A phenylalanine on a helix, with methionine, leucine and basic side chains nearby, is the most distinctive residue of the site considered here. It belongs to a bacterial carboxymuconolactone decarboxylase-like domain-containing protein, for which a 126-residue nanobody was modified in successive rounds. All structures, and all gains, losses or ties in binding, came from computation rather than experiment.

Target sequence: MGEQTALNQKRMELLKKFRSAAPDFMAAEFGVLQKVYSEGALAVKVKRLMSLAIALRAGCINCILSQTQYALDAGATREEILETIEVVVAMSGTTGIAESLRVIEYLDEQGKL

Starting nanobody: QVQLVESGGGLVQAGDSLRLSCAASGRTFPPYYEGWFRQALGKEREFVAVINWNDGKTYYTDSVKGRFTISRDNAKNTVYLQMNSLKPEDTAVYYCARGYEIVYNLETLVRYMDYWGQGTQVTVSS

This is the structural model for those sequences.
Amino acid sequence: MGEQTALNQKRMELLKKFRSAAPDFMAAEFGVLQKVYSEGALAVKVKRLMSLAIALRAGCINCILSQTQYALDAGATREEILETIEVVVAMSGTTGIAESLRVIEYLDEQGKL
Amino acid sequence: QVQLVESGGGLVQAGDSLRLSCAASGRTFPPYYEGWFRQALGKEREFVAVINWNDGKTYYTDSVKGRFTISRDNAKNTVYLQMNSLKPEDTAVYYCARGYEIVYNLETLVRYMDYWGQGTQVTVSS
Repeated sequence: MGEQTALNQKRMELLKKFRSAAPDFMAAEFGVLQKVYSEGALAVKVKRLMSLAIALRAGCINCILSQTQYALDAGATREEILETIEVVVAMSGTTGIAESLRVIEYLDEQGKL
Repeated sequence: QVQLVESGGGLVQAGDSLRLSCAASGRTFPPYYEGWFRQALGKEREFVAVINWNDGKTYYTDSVKGRFTISRDNAKNTVYLQMNSLKPEDTAVYYCARGYEIVYNLETLVRYMDYWGQGTQVTVSS
């Protein structure tokens, strides 16, 4: 199992523990996510690519991995993910490249680079 | 922790019907998807039928459309799979599962299911 894939699986396992530890809080947060990631004026794919860009700008490892996978599941192509990275680099410079290497490794591990 | 318990499996003949039940217990809140997966001997676990708890929509893998029906009883915290016109190809261990990840690709849904039952065997003889 690749390193980034293993980190993403650990994120999912820890979320189960968090839901058990704080169910009312996590239910409220889950309600927000259900509203955001439904089809609306923006397609879910677009919202996931926006979320990936935000995660890359923030440098959040767990967010980068989860939003990359969510974008793939929403039908984002390799090319659409790379273009999203290009937007991040335009806004962030070299730090955008550095954070995006995690996306490159994750895609490579999934056989999608 | 959430516990999921399947029941209703068994040995039947081709053309018969079965109804599977999945009772959920423990401290939890409603999932995003809940439903049924199956694993035939020597094969990968595959999506069969799920309900989206947010909007109530149901989804089925192509090989069971028109034959299987998923439903839920919120008062009993139970999800059902009505399996009609069973075929030998339906032979598998059937698992219920709940997922809290917001995803739309049903082919990868098994990856996002957080809680699994222990499974119930369905065997369809020819």

Residues were numbered sequentially along each chain, without an antibody numbering scheme. All substitutions were in the nanobody's binding loops (CDRs), and each round was built on and compared with the running best.

## Round 1

N54D in CDR2 and N105Y in CDR3 scored below the starting design. Neither nanobody could be placed reliably on the target, so no contact could explain the difference.

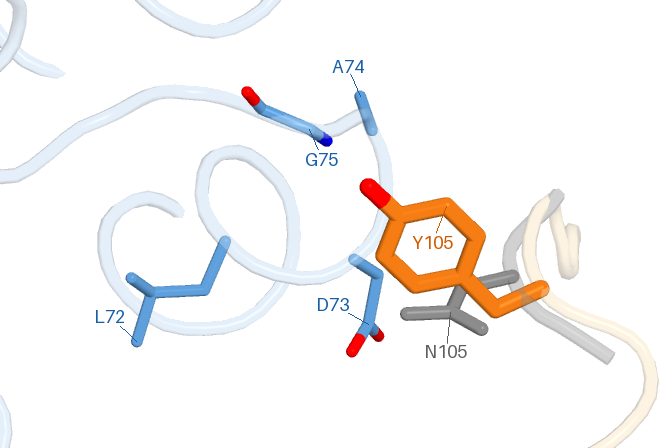
N105Y beside target residues L72, D73, A74 and G75, with the old side chain gray, the new one orange and the target's residues blue. In every panel, a dashed line is a polar contact in that particular model; only those that persist from model to model count as bonds in the text.

## Round 2

With R111N and Y112R in CDR3, predicted binding was reduced. The pair shifted a positive charge along the loop and removed an aromatic ring, but the pose remained too uncertain to interpret.

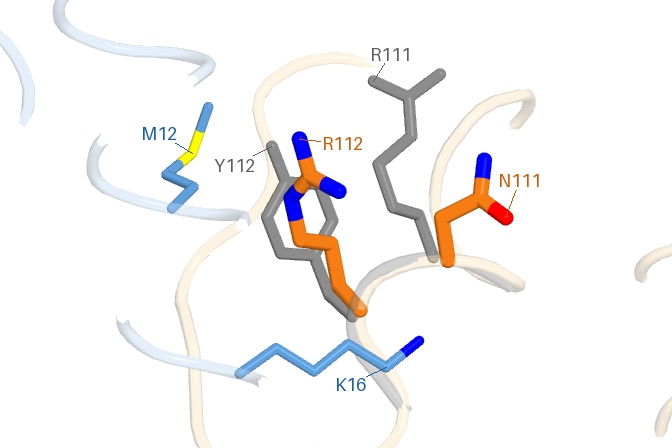
R111N and Y112R near target M12 and K16, with the old binder laid onto the new pose.

## Round 3

D114Y, which exchanged an acid in CDR3 for an aromatic residue, was inferior by the score. Again no dependable pose emerged, and the starting design remained the running best.

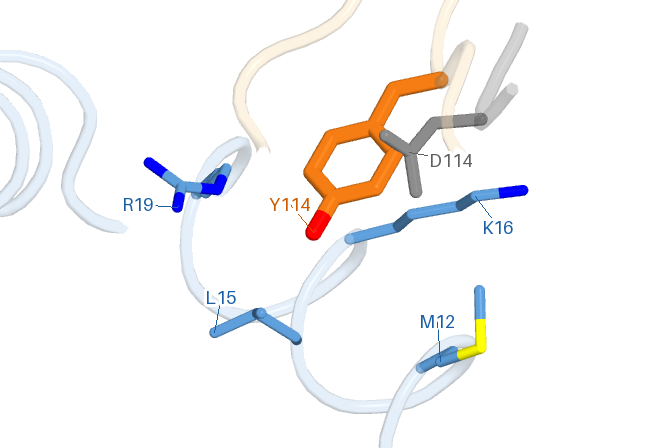
D114Y with target M12, L15, K16 and R19.

## Round 4

F29Y in CDR1 and Y104T in CDR3 had a positive predicted effect, and both were carried forward. The nanobody now took a defined pose. Its Y29 lay against the target's R19, P23, M26, A27 and F30 and hydrogen-bonded to R19, while its T104 rested on target V44. Tyrosine plausibly suited a largely nonpolar patch with a polar edge, although the smaller residue at 104 may also have helped.

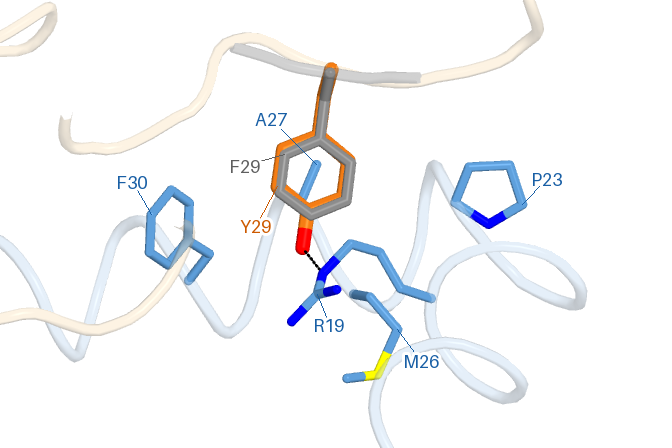
F29Y with target R19, P23, M26, A27 and F30.

## Round 5

Y100W and D114E, both in CDR3, were predicted to strengthen binding and joined the running best. W100 covered the target's R19 and F30, as tyrosine had, with a larger ring system. E114 kept the packing and backbone hydrogen bond to target K16 and added a salt bridge with R19, probably through its longer reach. The nanobody's Y112 also gained contact with target M12. The contributions of the two substitutions were not separated.

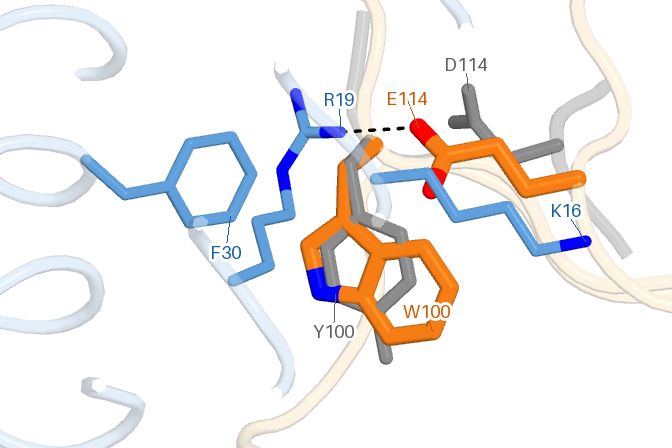
Y100W and D114E with target K16, R19 and F30.

## Round 6

The CDR3 pair T104I and Y115F scored below the running best. T104 by now only grazed the target's D73 and A74, whereas isoleucine sat against V44 and A74. F115 met target K16 as tyrosine had, but the neighboring E114 stopped packing against that lysine. The added nonpolar contact apparently did not offset the costs of the pair.

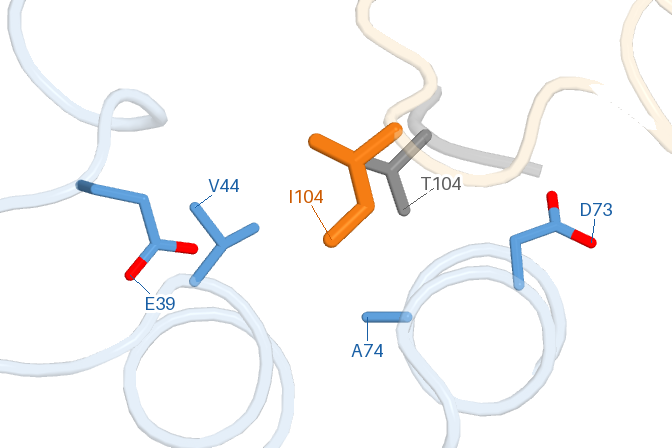
T104I with target E39, V44, D73 and A74.

## Round 7

Predicted binding was reduced by I102V and Y115D in CDR3. Valine retained isoleucine's contacts with the target's L33, Q34 and Y37 and the backbone hydrogen bond to R48, but did not reach F30. D115 scarcely met target K16, despite their opposite charges, where tyrosine had packed against it. The nanobody's Y29 also lost its hydrogen bond to R19 and its contacts with M26 and F30. Either substitution could have been responsible.

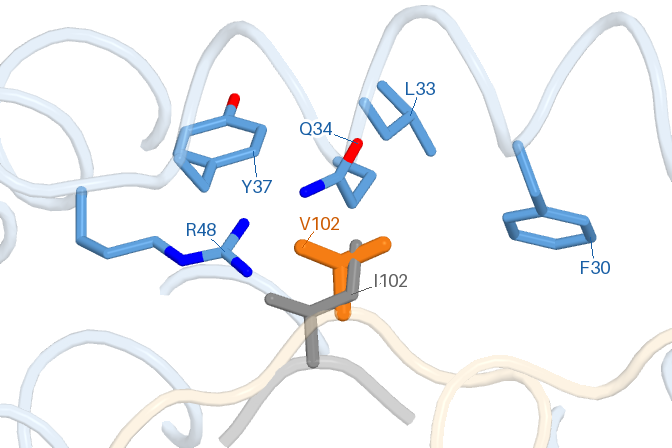
I102V with target F30, L33, Q34, Y37 and R48.

## Round 8

For N105L and Y112F in CDR3, the predicted effect was negative. Leucine made fuller contact with target D73 than asparagine had. F112 touched the target's Q69 and D73, but lacked tyrosine's contact with M12 and its hydrogen bond to D73. Removing polar groups beside an aspartate may have been the cost.

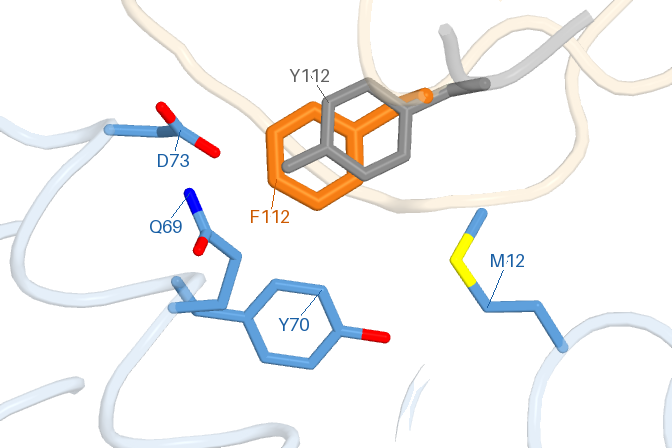
Y112F with target M12, Q69, Y70 and D73.

## Round 9

T108V in CDR3 was superior by the score and was retained. Threonine had only brushed target D73, whereas valine, similar in shape but with a methyl in place of the hydroxyl, packed against it. The gain belonged to this substitution alone and probably reflected a closer fit.

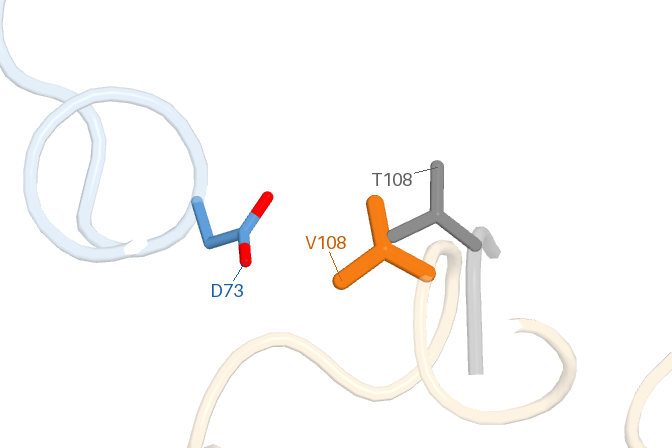
T108V with target D73.

## Round 10

P31I in CDR1 and N105I in CDR3 were predicted to weaken binding greatly. I105 lay against the target's D73 and A74 but gave up the hydrogen bond that N105 now made to the D73 backbone. Proline had lightly touched target F30, and I31 made no persistent contact. The nanobody's Y29 lost contact with M26, A27 and F30, while its P30 and W100 picked up A27 and M26, respectively. This rearrangement suggested that the rigid proline had helped to position CDR1.

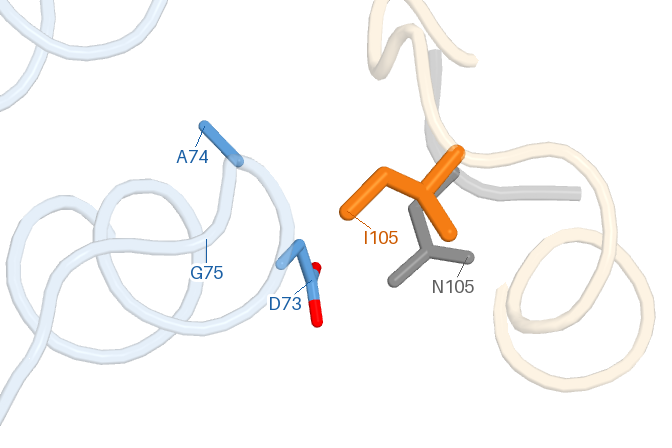
N105I with target D73, A74 and G75.

## Round 11

With E101D and I102V in CDR3, predicted binding was improved, and the pair was carried forward. The shorter acid gave up a salt bridge with target R19, but kept the hydrogen bond to target Y70 and now packed against that residue, as did the nanobody's V103. V102 again lost only the contact with target F30. Its presence in both this design and that of round 7 suggested that its partner substitution mattered, with aspartate perhaps letting the loop settle closer to Y70.

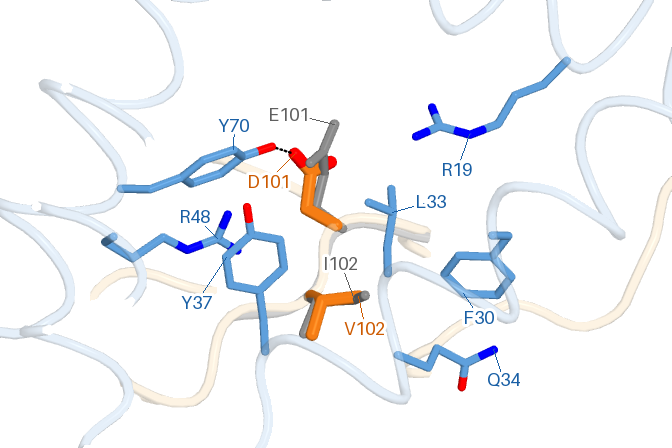
E101D and I102V with target R19, F30, L33, Q34, Y37, R48 and Y70.

## Round 12

E114K and Y115F in CDR3 scored far below the running best. The model no longer gave a reliable pose. E114 had engaged the target's K16 and R19, so a lysine there probably replaced attraction with repulsion. Y115 had packed against K16, a contact that phenylalanine preserved in round 6, making the charge reversal the likelier cause.

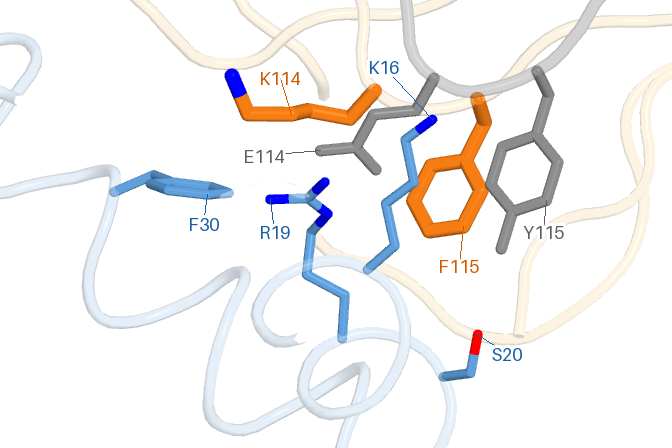
E114K and Y115F with target K16, R19, S20 and F30.

## Round 13

R27S in CDR1 and E107A in CDR3 left predicted binding essentially unchanged, and neither was adopted. R27 had merely skimmed target P23, while S27, E107 and A107 made no lasting contact. Both positions appeared peripheral.

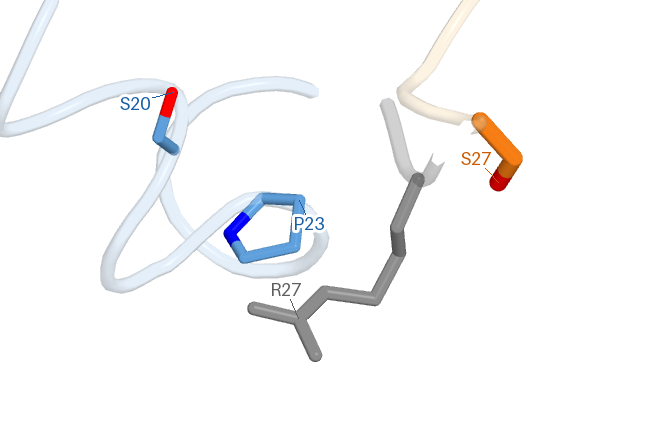
R27S with target S20 and P23.

## Round 14

The predicted effect of Y32W in CDR1 and D101K in CDR3 was strongly negative. W32 contacted the target's F30 and Q34, just as tyrosine had. K101 still lay against target Y70, but lost the hydrogen bond and brought a positive charge close to target R48. The nanobody's V102 lost its contact with L33 and its backbone bond to R48, and V103 left Y70. Repulsion from R48 plausibly displaced this stretch of loop, although a cost from tryptophan was not excluded.

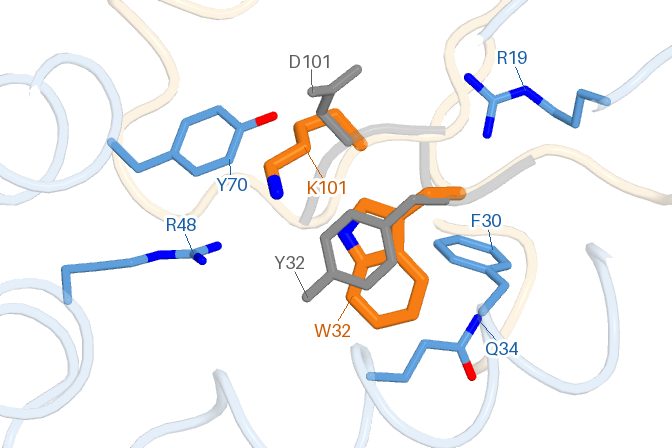
Y32W and D101K with target R19, F30, Q34, R48 and Y70.

## Round 15

D101E and Y112W in CDR3 were far inferior by the score. E101 regained the salt bridge with target R19 while still engaging Y70. W112 kept tyrosine's contacts and, like the nanobody's R111, also reached target Q69. However, V103 no longer packed against Y70, nor E114 against R19. The larger side chains may have crowded the interface, but the contacts did not fully explain so large a drop.

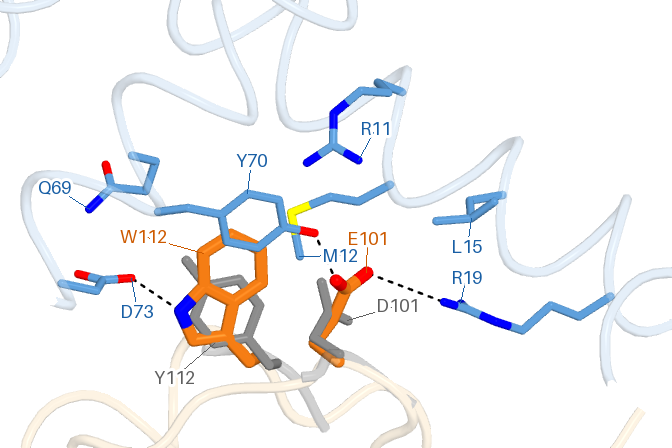
D101E and Y112W with target M12, R19, Q69, Y70 and D73.

## Round 16

Predicted binding was sharply reduced by N54I in CDR2 and Y112R in CDR3. Isoleucine made firmer contact with target Q34 than asparagine had. R112 touched target Q69 and formed a salt bridge with D73, but lost tyrosine's packing against M12 and Y70. The adjacent R111 lost its own salt bridge with D73, and V103 and E114 stopped packing against Y70 and R19, respectively. Arginine thus seemed to take over an existing ion pair at the expense of aromatic contact.

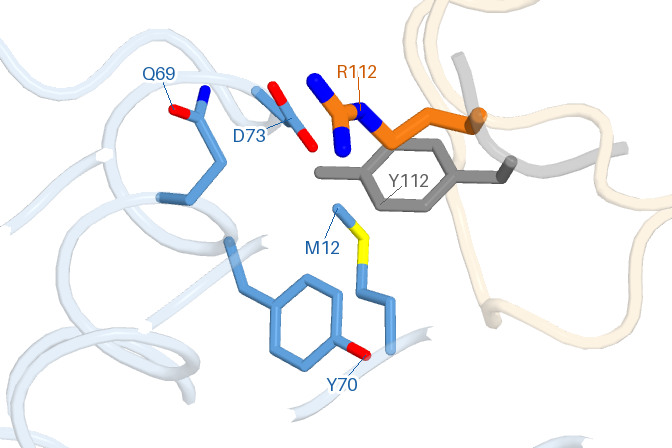
Y112R with target M12, Q69, Y70 and D73.

## Final design and site preferences

The best design overall came from round 11 and carried F29Y, Y100W, E101D, I102V, Y104T, T108V and D114E. It scored far above the start, and its modelled interface was moderately confident.

Final nanobody: QVQLVESGGGLVQAGDSLRLSCAASGRTYPPYYEGWFRQALGKEREFVAVINWNDGKTYYTDSVKGRFTISRDNAKNTVYLQMNSLKPEDTAVYYCARGWDVVTNLEVLVRYMEYWGQGTQVTVSS

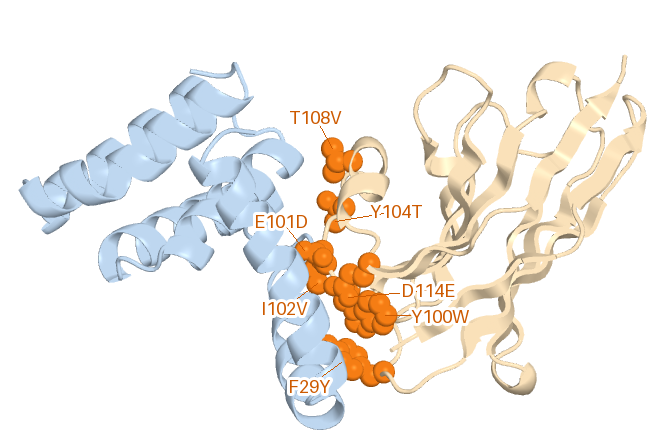
The whole final complex, with the target pale blue, the binder pale orange and the side chains that differ from the start as orange spheres.

The predictions favored aromatic nanobody residues around the target's F30: Y29 along the helical patch from R19 to F30, together with Y32 and W100. They favored glutamate at 114 facing target K16 and R19, with Y115 against K16, and aspartate at 101 engaging target Y70. Compact nonpolar side chains suited positions 102, against L33, Q34 and Y37, and 103, against Y70. Around target D73, the preferred arrangement combined hydrogen bonds from N105 and Y112, a salt bridge from R111 and packing from V108, with Y112 also covering M12 and Y70.

The predictions disfavored designs that placed lysine at 101 or 114 near the target's basic residues, replaced Y112 or P31, put a hydrophobic residue at 105, or shortened Y115 to aspartate. These warnings came from paired substitutions and therefore remained inferences. An added contact or salt bridge was generally not favored when established contacts were lost elsewhere.